# Mutating a minibinder against ribosomal protein L22

The starting design is an 88-residue helical minibinder, and its target is the bacterial 50S ribosomal protein L22.

Starting design: QFNLEEVKRELIIIAQEAYEEDPEEAYYLLKRIIRIAERAAKRSSGKNRKKLKKLIRKLKRLLKKYKSSSSDERFLIIIEILDEIALL

Target: MTAKASHVLSSPRKTNLVLKSIVGKSATQTIKLLAILPKRAAEPITKLVKQAIGNAVSLHQASPDALIIDSAYATKGRTLKRAHIGGRGKTKPYERITSHLTLNLKSVVKSDTTKNTK

This is the structural model for those sequences.
Amino acid sequence: MTAKASHVLSSPRKTNLVLKSIVGKSATQTIKLLAILPKRAAEPITKLVKQAIGNAVSLHQASPDALIIDSAYATKGRTLKRAHIGGRGKTKPYERITSHLTLNLKSVVKSDTTKNTK
Amino acid sequence: QFNLEEVKRELIIIAQEAYEEDPEEAYYLLKRIIRIAERAAKRSSGKNRKKLKKLIRKLKRLLKKYKSSSSDERFLIIIEILDEIALL
């Protein structure tokens, strides 16, 4: 049960640390933790977790209470070239790092033969 | 009258500040969290006091680890402290 977000304006270093901290937690515990983090850091991850829960419920009839964060990571995305727009006749270039976020859920409900891969 | 939820909210605010700070500055904020929790435990009784004492033991252990940890490990410890306070 996977959710992905691309071109998120966040640093992969801090984002990966937050993602590392949520692996192994239930989806419910994860939402509670994200609610108390600074909003700027938590917002993209919260959206991703909620999307993954929605996918699991909609596509696999999973119970949200049985969902665990199986894996979560950020990889470096494109570096966006930006400019300061402050009324200057000429813009000043700078770079913004983007990230690709990937999050996978698993259900703790036993399944003998059919493993859910999505 | 003692209000555990008010203490929890105060601790979360300070822990959120620690999240945003340099690791060295964050250390002093984490020490302040422990002091506030200790004062709150003295003002409380019964189940609330037991919860606060349990939290204080966990926080002191985490702060000890913090001193000998790398920058990334320190950040993870701050997140763990936030998580522990949220369970209060």

Every structure and binding outcome here is a computed prediction, with nothing measured in an assay.

The binder meets the target with helices 1 and 4. From helix 1, I12 and Q16 reach target I36, while Y19 and E20 lie against the target's L37–P38 loop. From helix 4, F75, L76, I79 and L82 cover a hydrophobic surface that includes target L17, V18, L33 and I36. Salt bridges flank this surface, joining binder D72 to target R13 and binder D83 to target K25.

## Round 1: Q16Y+L82V

Binder Q16 hydrogen-bonds to the backbone of target I36, and binder L82 rests against the same residue. Binding is evaluated for Q16Y+L82V, which is predicted to hurt it severely. The variant cannot be placed reliably on the target. A lost hydrogen bond or a shorter hydrophobic reach could be responsible, but the pair does not separate them. The starting design remains the running best.

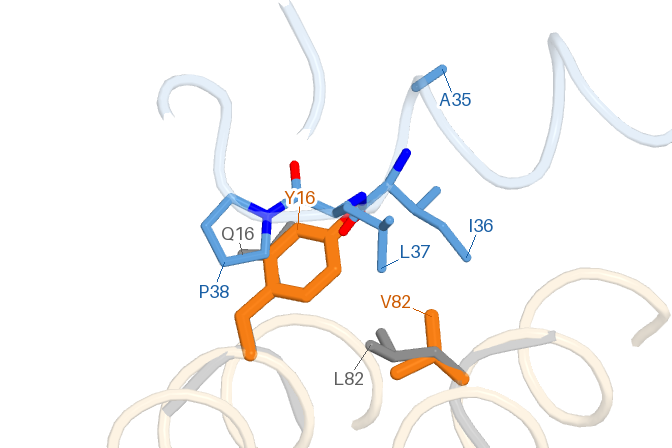
Q16Y+L82V is laid onto the earlier pose near target A35, I36, L37 and P38, with old side chains gray, new ones orange and target residues blue. Dashes in these pictures mark polar contacts in a single prediction; only those that persist from model to model count as bonds in the text.

## Round 2: S71E+F75Y

In binder helix 4, S71 only grazes target R13, while F75 lies against target K14, L17 and V18. The computed verdict on S71E+F75Y is reduced binding. No dependable bound structure emerges to show which mutation matters, and neither is kept.

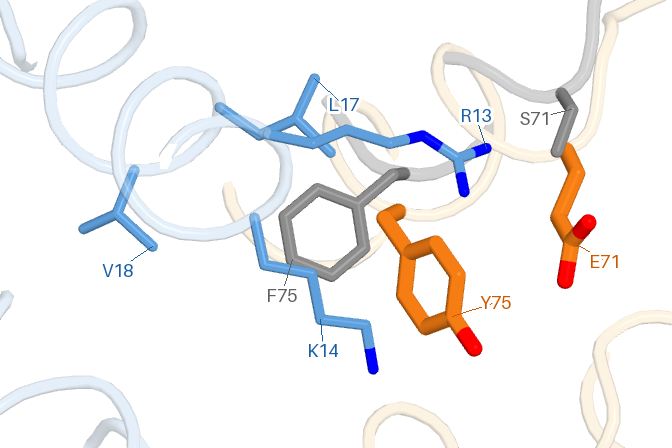
S71E+F75Y is shown beside target R13, K14, L17 and V18.

## Round 3: Y19F

Y19, in binder helix 1, contacts target L37, P38 and A41. Y19F is a predicted gain for binding. F19 retains those contacts, reaches target V18 and adds a backbone hydrogen bond with target K14. Removing the hydroxyl probably lets the ring settle more comfortably among nonpolar side chains. This variant becomes the running best.

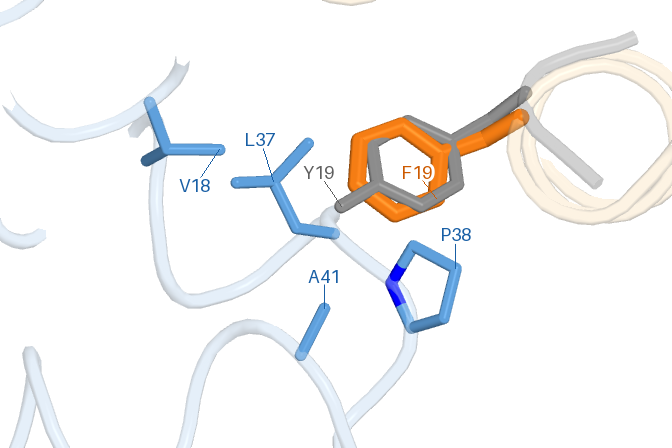
Y19F is shown with target V18, L37, P38 and A41.

## Round 4: F75M

The ring of binder F75 spans target K14, L17 and V18. In the F75M variant, the binder's modelled hold on the target is weaker. M75 keeps target K14 and L17 but misses V18, and binder F19 trades its contact with target L37 for one against target K14. A flexible methionine may fill this space less well than a flat ring. F75 stays.

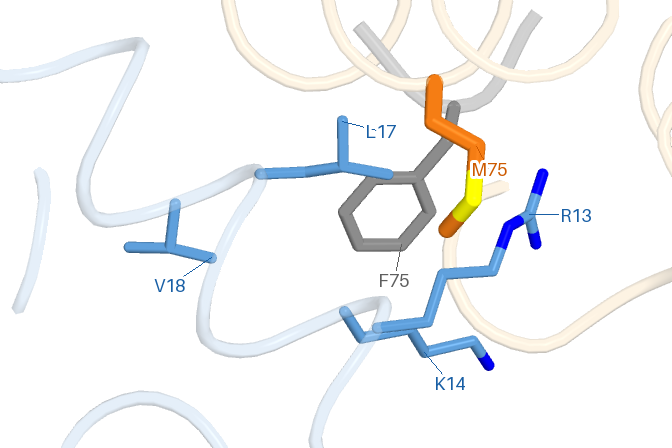
F75M is shown with target R13, K14, L17 and V18.

## Round 5: S68V

S68 sits in binder helix 3 and has no lasting contact with the target. S68V leaves the design about as good a binder in the prediction. Valine does not engage the target either, which likely explains the indifference. The mutation is not carried forward.

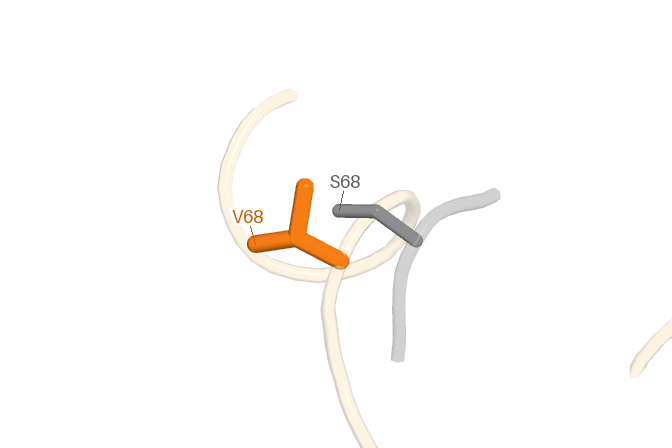
S68V is shown with no target residue close enough to draw.

## Round 6: Q16F

In the running best, binder Q16 hydrogen-bonds to the backbone of target I36 and touches target I36 and P38. In silico, the Q16F variant's affinity declines sharply relative to the running best, and its position on the target becomes uncertain. Phenylalanine's side chain cannot donate a hydrogen bond, and its bulk may crowd the start of the target loop. Q16 is retained.

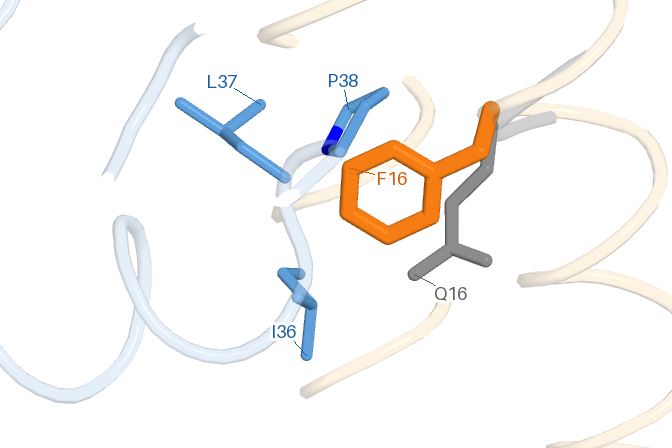
Q16F is laid onto the earlier pose beside target I36, L37 and P38.

## Round 7: F75Y

This mutation adds a hydroxyl to binder F75, which contacts target K14, L17 and V18. Binding is evaluated for F75Y, which is predicted neither to help nor to hurt appreciably. Y75 keeps target K14 and L17, while binder F19 comes against target K14 and loses target V18, L37 and A41.

The contacts do not explain why these losses cost so little, though the comparison with methionine suggests that an aromatic ring suits position 75. The decline in round 2 may therefore involve S71E, but that design also has Y19, so the inference is loose. The running best is unchanged.

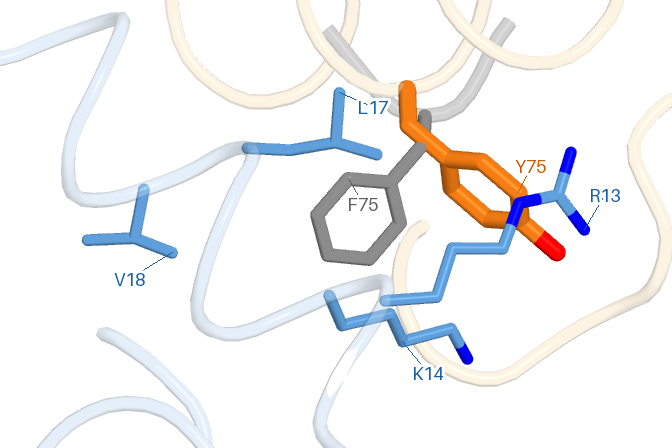
F75Y is shown with target R13, K14, L17 and V18.

## Round 8: L82M

L82, in binder helix 4, leans on target I36. The computed verdict on L82M is improved binding. M82 touches both I36 and L37 of the target, and binder A86 now meets target I36 too. The longer, unbranched side chain plausibly reaches farther across this hydrophobic patch. L82M joins Y19F in the running best.

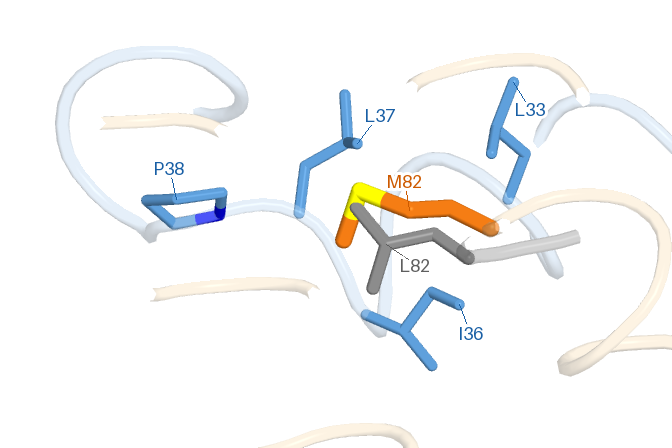
L82M is shown with target L33, I36, L37 and P38.

## Round 9: I79L+M82R

Binder I79 sits among target V18, S21 and L33, and binder M82 covers target I36 and L37. I79L+M82R is a large predicted loss for binding, leaving no trustworthy arrangement of the complex. The pair reshapes a central side chain and brings charge onto a nonpolar surface, and either could disturb the fit. Both mutations are dropped.

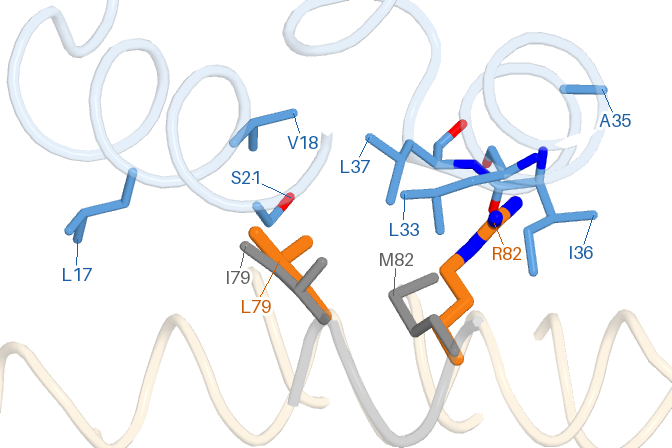
I79L+M82R is laid onto the earlier pose near target residues including V18, S21, L33, I36 and L37.

## Round 10: Q16D

Binder Q16 still touches target I36 and P38 and hydrogen-bonds to the I36 backbone. Q16D leaves the design a much weaker predicted binder, without a well-defined placement. Aspartate is shorter and, when charged, has no side-chain hydrogen to donate, so it probably cannot pair with a backbone carbonyl as glutamine can. Q16 stays.

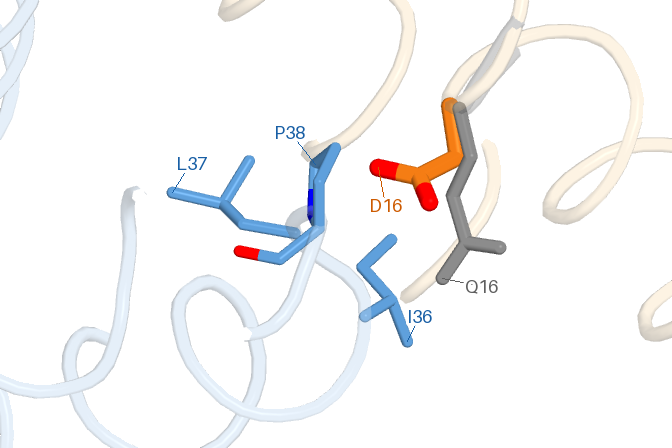
Q16D is laid onto the earlier pose beside target I36, L37 and P38.

## Round 11: M82R

Binder M82, which contacts target I36 and L37, now changes alone. In the M82R variant, the binder's modelled hold on the target is far weaker, and no reliable complex results. The likely cause is the cost of burying a charge against hydrophobic residues. M82R is thus enough to produce a loss like that of round 9, while the effect of I79L remains unknown. M82 is retained.

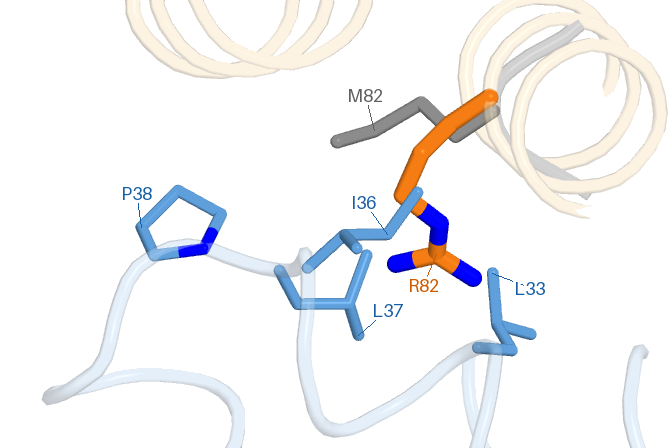
M82R is laid onto the earlier pose beside target L33, I36, L37 and P38.

## Round 12: D72Y

D72, early in binder helix 4, forms a salt bridge with target R13 and touches target L17. In silico, the D72Y variant's affinity falls far below that of the running best, and its binding mode is unresolved. Tyrosine removes the negative charge and adds bulk, so the loss probably reflects a broken salt bridge, perhaps with crowding. The mutation is discarded.

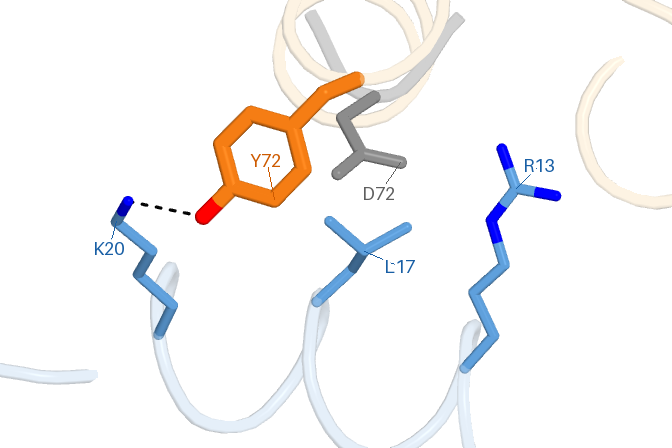
D72Y is shown with target R13, L17 and K20.

## Round 13: F75Y+D83K

Binder F75 now contacts target K14 and L17, while binder D83 makes a salt bridge with target K25 and a hydrogen bond to target Q29. Binding is evaluated for F75Y+D83K, which is predicted to hurt it greatly. The binder finds no convincing position. Since F75Y alone is roughly neutral in an earlier background, suspicion falls on D83K, whose positive charge may repel target K25. Neither mutation is kept.

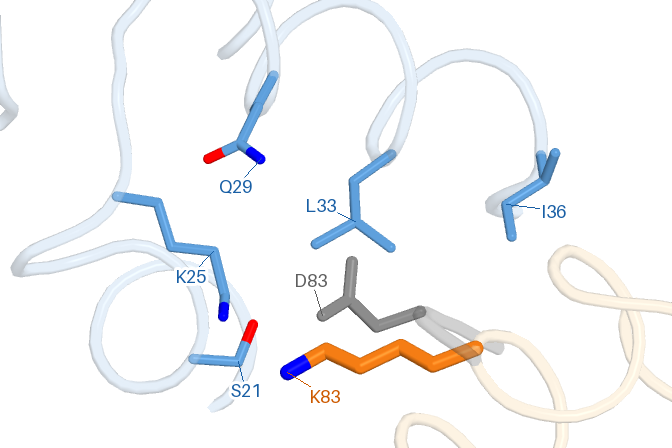
D83K is shown with target S21, K25, Q29, L33 and I36.

## Round 14: L76V

In the running best, L76 of binder helix 4 touches target L17. The computed verdict on L76V is essentially unchanged binding. V76 maintains that contact, suggesting that a smaller hydrophobic side chain suffices here. The running best keeps leucine.

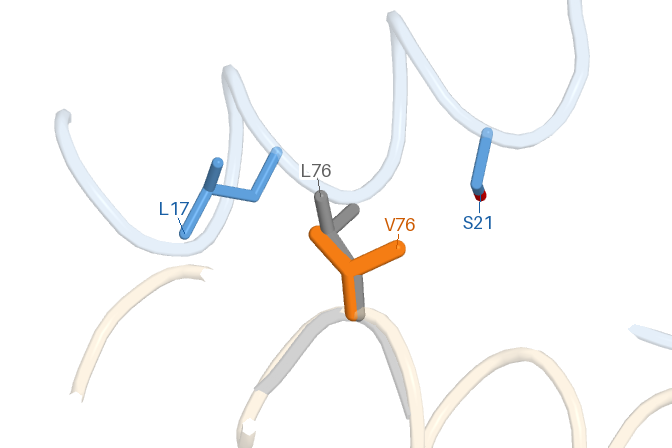
L76V is shown with target L17 and S21.

## Round 15: D83Y+L87Q

Binder D83 pairs with target K25 and Q29, whereas L87, near the end of binder helix 4, has no persistent partner on the target. D83Y+L87Q is a predicted gain for binding.

Y83 gives up the salt bridge but lies against target K25, Q29 and L33 and hydrogen-bonds to Q29. Binder Q87 touches target Q29 and hydrogen-bonds to its backbone. Farther along the helix, binder L76 gains target K20 and S21, and binder I79 gains target L17. Broader packing and the added hydrogen bond may outweigh the lost charge pair, although neither mutation can be credited alone. Both enter the running best.

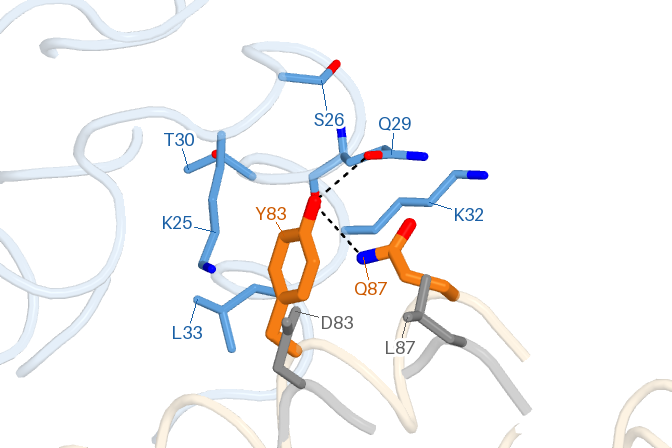
D83Y+L87Q is shown with target K25, S26, Q29, T30, K32 and L33.

## Round 16: Q16R+S71D

Binder Q16 hydrogen-bonds to the backbone of target I36, and binder S71 makes no consistent target contact. In the Q16R+S71D variant, the binder's modelled hold on the target is about the same. R16 preserves the hydrogen bond and also rests against target I36, while D71 remains unengaged. Arginine, like glutamine, carries a donor on a flexible chain, which may explain why it is tolerated. The pair is not carried forward.

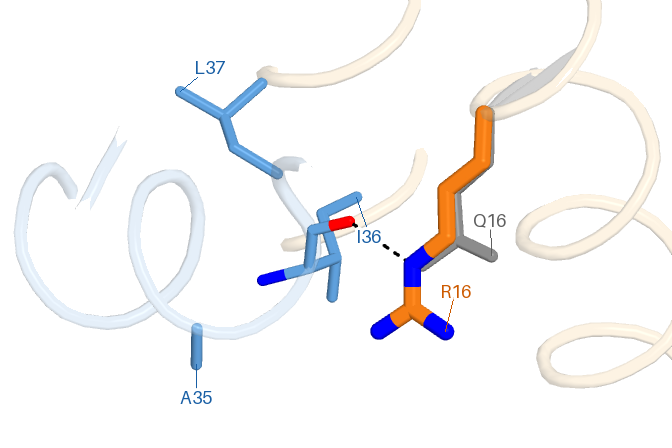
Q16R is shown with target A35, I36 and L37.

## The final design

The overall best design carries Y19F+L82M+D83Y+L87Q. It is predicted to bind far better than the starting design, and its interface is modelled with confidence.

Final design: QFNLEEVKRELIIIAQEAFEEDPEEAYYLLKRIIRIAERAAKRSSGKNRKKLKKLIRKLKRLLKKYKSSSSDERFLIIIEIMYEIAQL

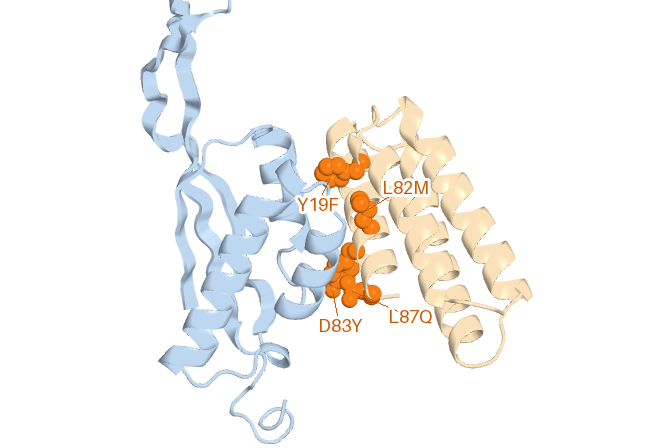
The whole final complex shows the target in pale blue and the binder in pale orange, with side chains that differ from the start as orange spheres.

## What this target wants from a binder

The predictions favor a hydrophobic center covering target L17, V18, L33, I36 and L37. On the binder, that means phenylalanine over tyrosine at 19, methionine over leucine at 82, and an aromatic ring at 75. Binder I79 lies in the middle of this surface, though it is never mutated alone, and position 76 accepts leucine or valine.

Around that center, the predictions favor specific polar partners. Binder position 16 suits a flexible hydrogen-bond donor, glutamine or apparently arginine, for the backbone of target I36. Position 72 suits aspartate opposite target R13. Binder Y83 and Q87 together engage target Q29, and in the final design binder E80 supplies a salt bridge to target K25.

The choices to avoid, by these predictions, are phenylalanine or aspartate at binder position 16, tyrosine at 72, methionine at 75 and arginine at 82. Tyrosine at 16 and lysine at 83 are also suspect, although each appears only alongside another mutation.